The target was UPF0235 protein DCP37_16315 from Chloroflexota, possibly a single domain of it. The site combined an exposed strand and its adjoining loops with nearby helices and the end of the chain. The binder was a nanobody.

Target sequence: MAELQVRVTPRAKRNAIELDDDGRIRVRVTAVPERGKANAAVVALIAKTLGLSKRSIAVVRGHTSRDKLIAVDGMDRDEVLERLIG

Starting nanobody: EVQLVESGGGLVQPGGSLRLSCAASGFTISKSVMSWVRQAPGKGLEWIGRISLTGRTYYNPSLKSLVTISRDNSKNTLYLQMNSLRAEDTATYYCARVGLIYFDDSIIKEYYFQYWGQGTTVTVSS

Computed backbone of the complex, before any changes:
Amino acid sequence: MAELQVRVTPRAKRNAIELDDDGRIRVRVTAVPERGKANAAVVALIAKTLGLSKRSIAVVRGHTSRDKLIAVDGMDRDEVLERLIG
Amino acid sequence: EVQLVESGGGLVQPGGSLRLSCAASGFTISKSVMSWVRQAPGKGLEWIGRISLTGRTYYNPSLKSLVTISRDNSKNTLYLQMNSLRAEDTATYYCARVGLIYFDDSIIKEYYFQYWGQGTTVTVSS
């Protein structure tokens, strides 16, 4: 199980994953931040990008914060990093 | 303020070796994707290779046997080792911090050069 720190930008024009100027993973989602919608969109986007089921991805810390800890099951951390921002 | 300063260029004979350095400041090199590019006189830019956050390296296939990219995280410095140099390797060599973005409506990651230095010139001549 791999863990990733991400910075989330809700209400973005497009869904995207990028490496920001601070060396952090930024996840942009079109979803609004309210009622867990942004968290669901972040999980969906990461799962799609990695080619994993949504059930392999979870927000494990920062549910109400733009700074979130994401758990990824079924792929090691270096491979996750390479696929997202390598 | 982000800065990249290349050094180690100069005159070298054919068949020689040279190691270029790129000192980074204003950011942490181990948290970045870094690349080397070069530009021969009168030519366009040629990508040499990159090193990812995990330290994995990727090379231009035409240069793969001649170059090695490495970094020293404690010195915040990127390196390019070049061997068996030829006259055609005469160029200005640049290091760059590479930005990366992946849009979910695209199947291809977009790479772009965010910052790069003034370059260091390598001349291969007898």

Nothing was measured in the laboratory: structures and binding outcomes alike were computed. Numbering runs sequentially along each chain, without an antibody scheme. Each variant was made from, and compared with, the incumbent, the best design so far.

## Variant 1: R56T, L100F

The predicted verdict on R56T with L100F was worse binding. In CDR2, Thr56 lost arginine's salt bridge to target Glu79. In CDR3, Phe100 touched more of the target but lacked leucine's backbone hydrogen bond to target Leu19. Extra packing apparently did not repay these polar losses, and the starting design stayed.

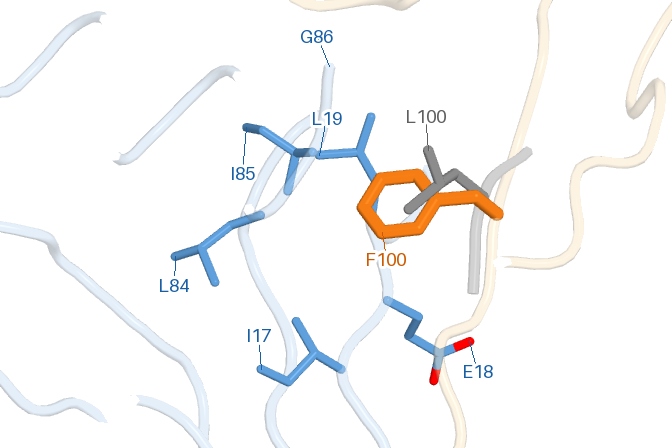
L100F near target Ile17, Glu18, Leu19, Leu84 and Ile85, with the old side chain gray, the new orange and target residues blue. Each close-up shows one of several predicted models, with close polar atoms joined by dashes; the text goes by what most predictions agree on, which may be fewer bonds.

## Variant 2: I101L, Y111S

The I101L and Y111S variant was modelled as a far weaker binder. In CDR3, Ile101 had rested against target Ala16 and Glu18, while Tyr111 hydrogen-bonded to the backbone of target Gly86. Serine was probably too short to do likewise, but the variant could not be placed reliably, leaving its contacts unknown.

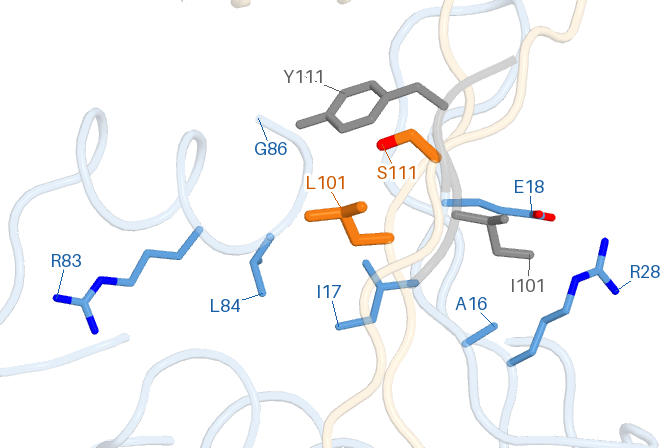
I101L and Y111S near target Ala16, Glu18, Arg83 and Gly86.

## Variant 3: K31V, R50T

With K31V and R50T, the binder was expected to bind far less tightly. Lys31 in CDR1 had only grazed target Leu19, Asp22 and Gly23, and Arg50 in CDR2 had grazed target Gly86. No dependable bound structure emerged, and such faint original contacts did not explain the drop.

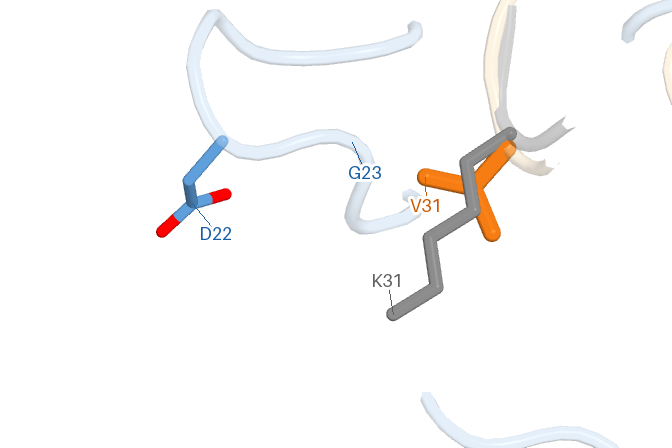
K31V near target Asp22 and Gly23.

## Variant 4: S52A, R97N

Carrying S52A and R97N, the binder was predicted to fall far behind the incumbent. Alanine removed the CDR2 hydroxyl that bonded to target Glu82, and asparagine removed the CDR3 charge paired with target Asp21. Either loss could have mattered, though the variant's position on the target was uncertain.

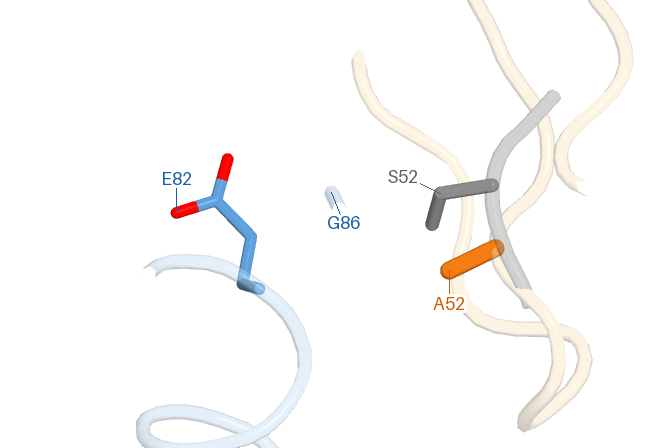
S52A near target Glu82 and Gly86.

## Variant 5: V33I, D104E

For V33I with D104E, the computed verdict was improved binding. In CDR1, the larger Ile33 packed against target Leu19, which valine had scarcely reached. In CDR3, Glu104 kept aspartate's contacts with target Asn15 and Leu45, and its longer side chain formed a salt bridge with target Lys48. Better reach at either position plausibly helped, although binder Arg97 lost its bridge to target Asp21. Both mutations were carried forward.

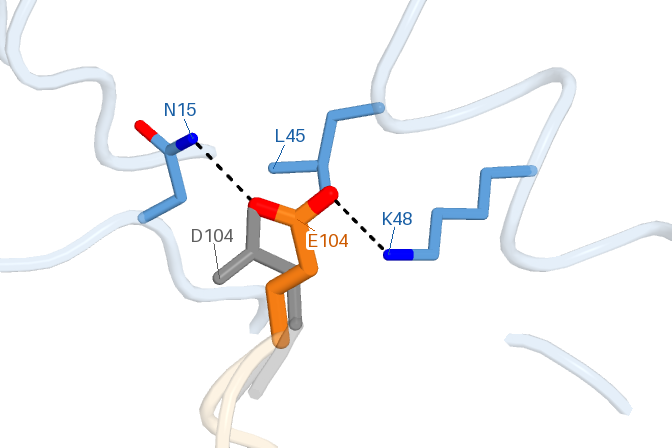
D104E near target Asn15, Leu45 and Lys48.

## Variant 6: L53V, D105Q

The L53V and D105Q variant was predicted to be about as strong as the incumbent, which stayed. The shorter Val53 in CDR2 drew away from target Leu19 and Ile85, and neutral Gln105 in CDR3 lost the salt bridge to target Arg14. Binder Arg97 regained its bridge to target Asp21, perhaps compensating.

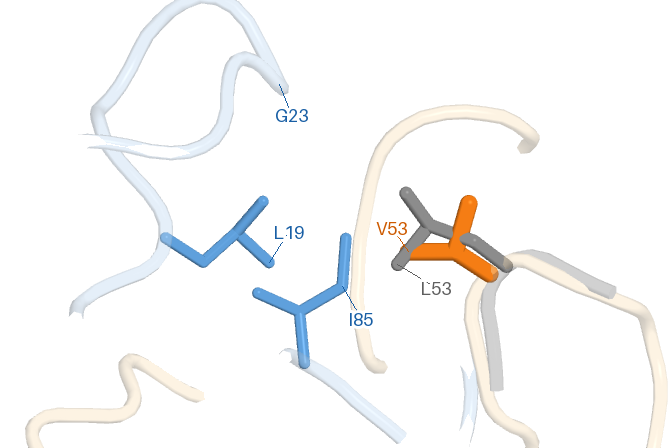
L53V near target Leu19, Gly23 and Ile85.

## Variant 7: S32W, D105W

With S32W and D105W, much looser binding was expected. Where serine had made little contact, Trp32 in CDR1 lay against target Leu19, Asp21 and Gly23, while its neighbour Ile33 lost its packing. Binder Trp105 touched target Arg14 but could not pair with its charge. The bulky rings may have displaced more useful interactions.

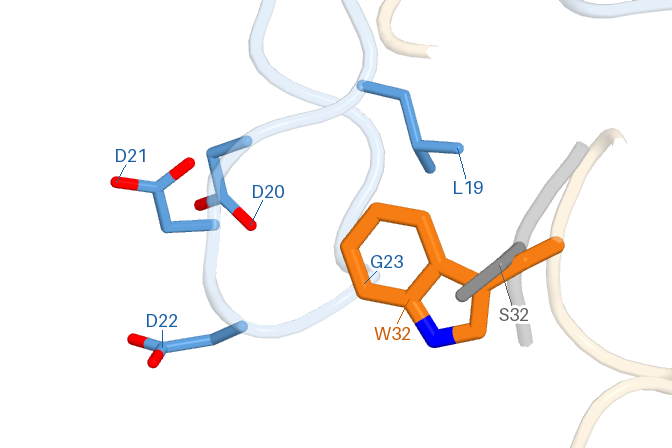
S32W near target Leu19, Asp21 and Gly23.

## Variant 8: S52R, Y102T

With S52R and Y102T included, the binder was predicted to trail the incumbent by a wide margin. Binder Arg52 replaced serine's hydrogen bond to target Glu82 with a salt bridge. In CDR3, Thr102 kept the backbone bond to target Ile17 but lost tyrosine's packing against target Thr49. Binder Thr54 also left target Asp78, yet other salt bridges formed, so the contacts did not readily explain so large a decline.

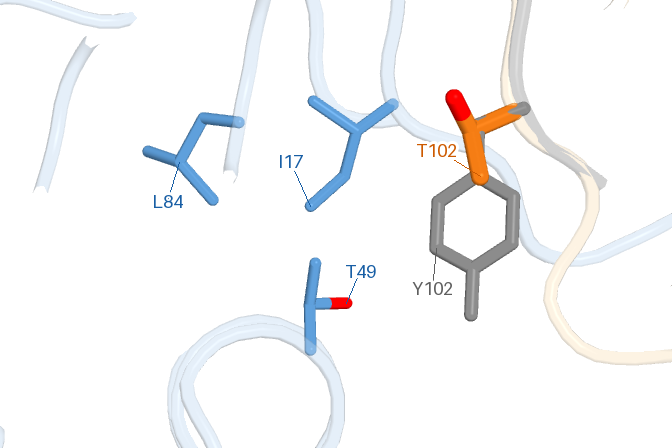
Y102T near target Ile17, Thr49 and Leu84.

## Variant 9: I33V, Y102V

The modelled verdict on I33V with Y102V was worse binding. Reverting to Val33 gave up the packing against target Leu19, and binder Val102 kept the backbone bond to target Ile17 without reaching target Thr49. Reduced packing was a likely cause, though the two mutations' shares could not be separated.

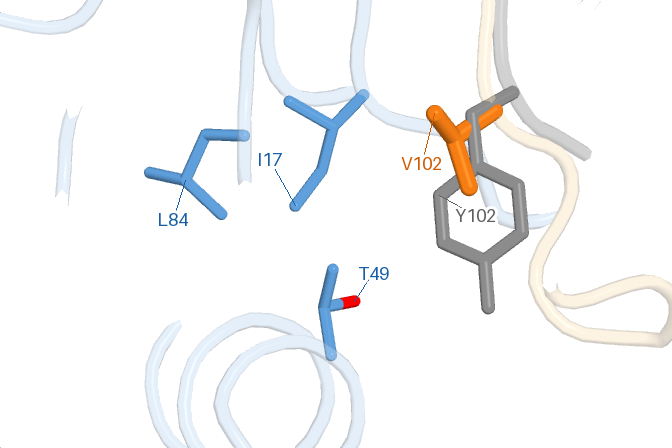
Y102V near target Ile17, Thr49 and Leu84.

## Variant 10: R56N, E104N

The R56N and E104N variant was computed to be much the weaker binder. Its Asn56 gained a hydrogen bond to target Glu82, but its Asn104 lost glutamate's hold on target Asn15, Leu45 and Lys48. Binder Phe103 and Asp105 also lost contacts, suggesting that this stretch of CDR3 had loosened.

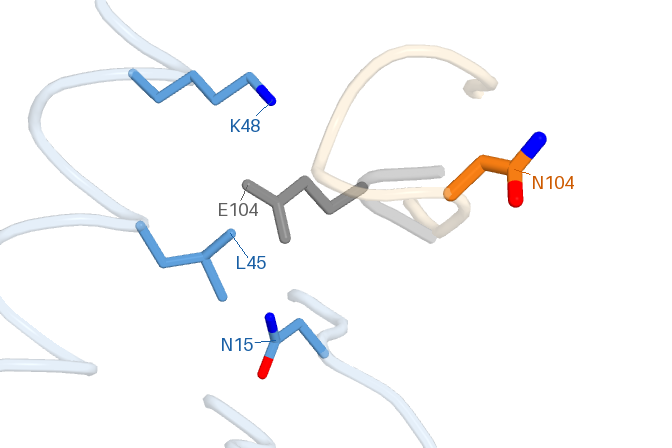
E104N near target Asn15, Leu45 and Lys48.

## Variant 11: F103Y, E104D

With F103Y and E104D, the binder was expected to bind about as tightly, and neither was kept. Its Tyr103 covered target Arg14 and Ala16 as phenylalanine had. Its Asp104 retained the backbone bond to target Asn15 but lost the bridge to target Lys48. That bridge therefore seemed dispensable, unless tyrosine offset its loss.

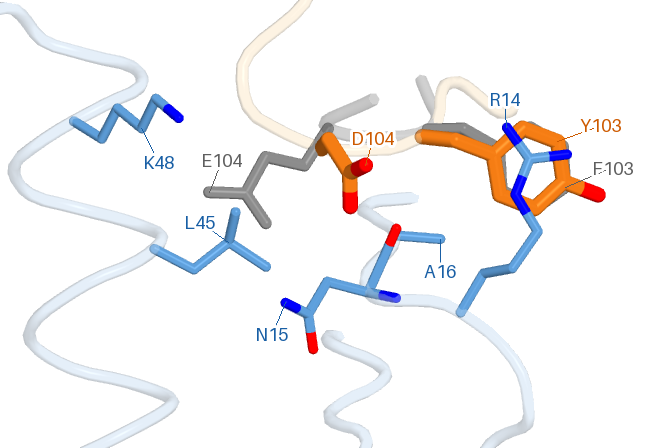
F103Y and E104D near target Arg14, Asn15, Ala16 and Lys48.

## Variant 12: L100M, S106T

Carrying L100M and S106T, the binder was predicted to outbind the incumbent. Like leucine, Met100 made a backbone bond to target Leu19 and packed against target Ile85. Further along CDR3, Thr106 only brushed target Arg14, as serine had. Flexible methionine may have fitted better, but the unchanged contacts did not explain the gain. Both mutations were carried forward.

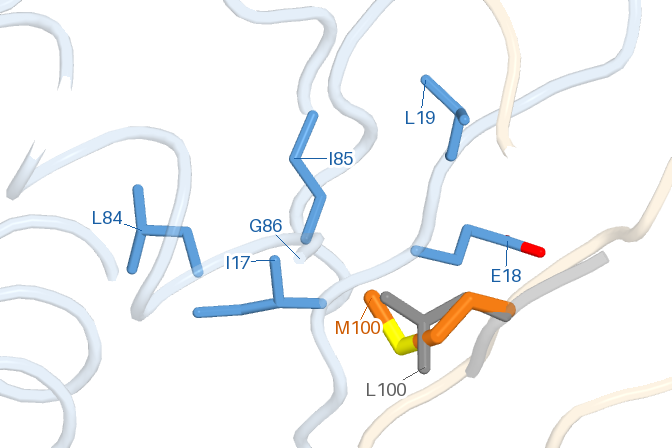
L100M near target Glu18, Leu19, Leu84 and Ile85.

## Variant 13: D105E, Y111H

The predicted verdict on D105E with Y111H was worse binding. Binder Glu105 preserved the salt bridge to target Arg14 and added packing, while binder His111 preserved the hydrogen bond to target Gly86. With both interactions intact, the contacts offered no clear cause.

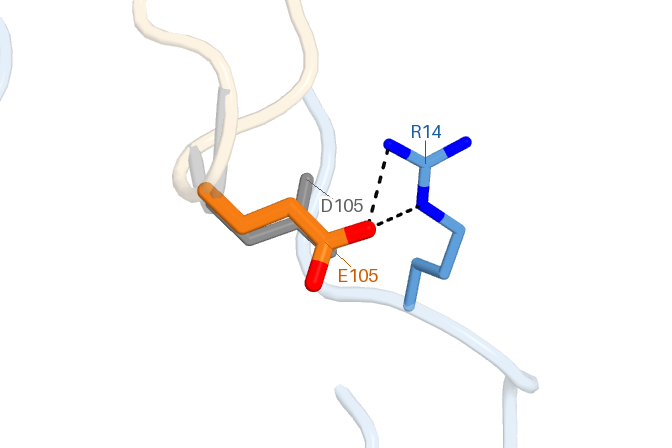
D105E near target Arg14.

## Variant 14: L53T, F103R

The L53T and F103R variant was modelled as the weaker binder. Its smaller, polar Thr53 lost leucine's packing against target Ile85. Its Arg103 gave up the ring's contact with target Ala16 and put a positive charge beside target Arg14, where repulsion probably added to the cost.

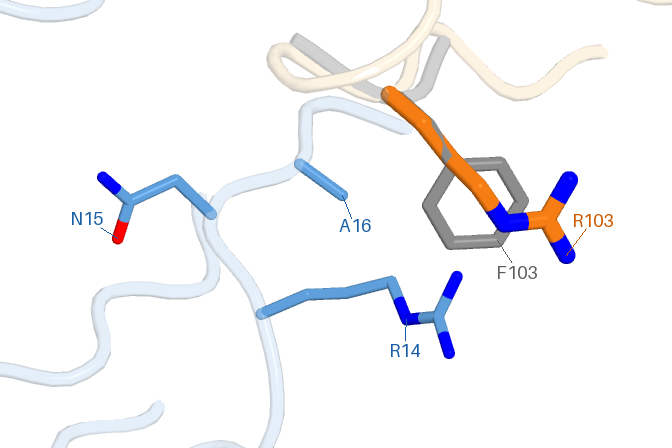
F103R near target Arg14, Asn15 and Ala16.

## Variant 15: R97E, I101L

With R97E and I101L, the binder was expected to bind far less tightly. Its Arg97 had only skimmed target Asp21, but glutamate brought a negative charge near target Asp20 and Asp21, and binder Gln114 lost its hydrogen bond to the latter. Binder Leu101 kept contact with target Glu18 but not Ala16. Repulsion and poorer fit could both have contributed.

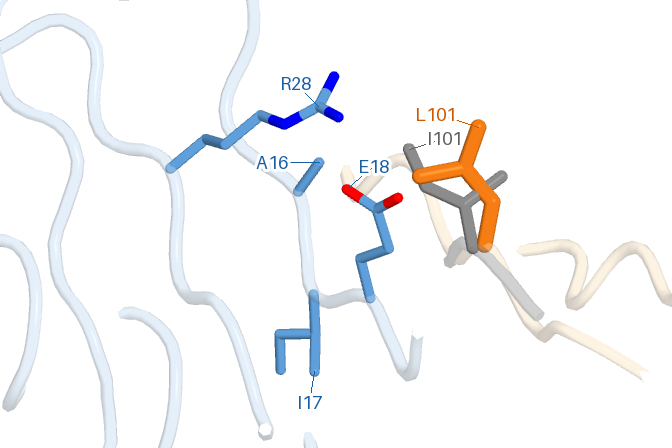
I101L near target Ala16, Ile17, Glu18 and Arg28.

## Variant 16: I33Y, Q114Y

With I33Y and Q114Y included, the binder was predicted to fall far short of the incumbent. Its Tyr33 still met target Leu19 and added hydrogen bonds to the backbone of target Ile85 and Gly86, but binder Ser52 lost its packing on that last residue, possibly through crowding. In CDR3, Tyr114 touched target Asp21 without glutamine's hydrogen bond.

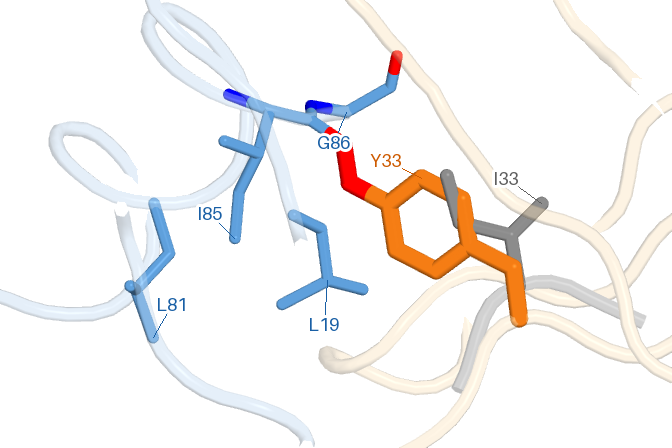
I33Y near target Leu19, Leu81, Ile85 and Gly86.

## Variant 17: M100L, Y102V

For M100L with Y102V, computed binding held roughly steady, and the incumbent stayed. Binder Leu100 matched methionine's contacts, while Val102 again kept the backbone bond to target Ile17 and lost target Thr49. Elsewhere, new packing by binder Thr54 and Ile107 may have balanced losses at binder Leu53, Glu104 and Gln114. The ring at position 102 thus appeared nonessential here.

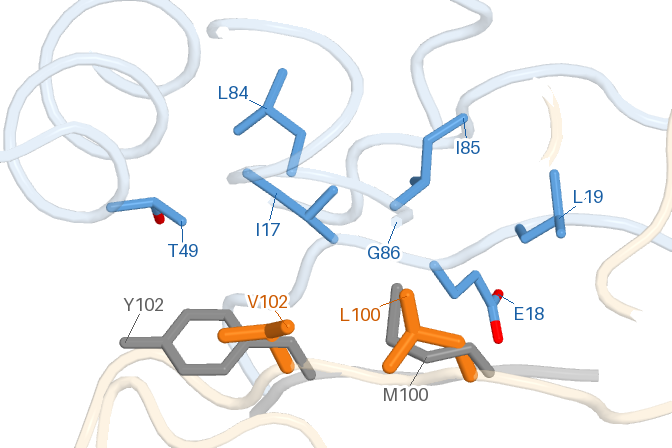
M100L and Y102V near target Ile17, Leu19, Thr49 and Ile85.

## The design and its interface

The best design was variant 12, carrying V33I, L100M, D104E and S106T. It was predicted to bind far better than the start, with a confidently modelled interface.

Final nanobody: EVQLVESGGGLVQPGGSLRLSCAASGFTISKSIMSWVRQAPGKGLEWIGRISLTGRTYYNPSLKSLVTISRDNSKNTLYLQMNSLRAEDTATYYCARVGMIYFEDTIIKEYYFQYWGQGTTVTVSS

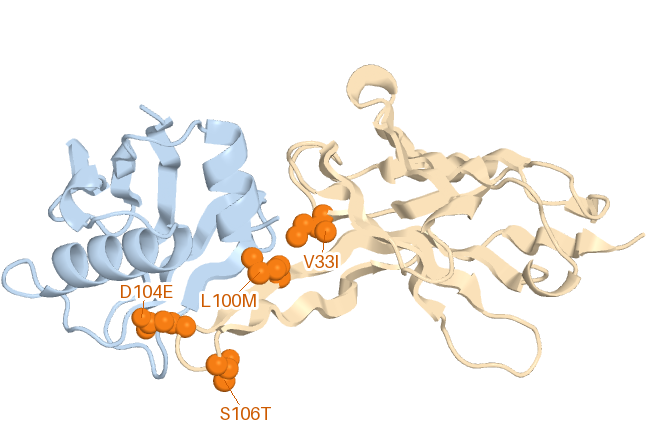
The final complex, with the target pale blue, the binder pale orange and side chains that differ from the start as orange spheres.

Because mutations came in pairs, preferences at single positions remained inferences. The predictions favored a CDR3 running along the target's exposed strand, with backbone bonds from binder positions 100, 102 and 104 to target Leu19, Ile17 and Asn15. On that scaffold they favored methionine or leucine at 100, isoleucine at 101, an aromatic ring at 103 and an acid at 104. Position 102 accepted tyrosine or, in one setting, valine.

Around it, the favored binder set aliphatic Ile33 and Leu53 against target Leu19 and Ile85, and offered hydroxyls from Ser52, Thr54 and Tyr58 to target Glu82. Binder Asp105, Tyr111 and Gln114 supplied polar partners for target Arg14, Gly86 and Asp21.

The predictions disfavored variants with large rings at binder positions 32, 33 or 100, a replacement for Ser52, a positive charge facing target Arg14 or a negative one facing target Asp21. Added contacts were generally a poor trade when they cost the binder its backbone pairing.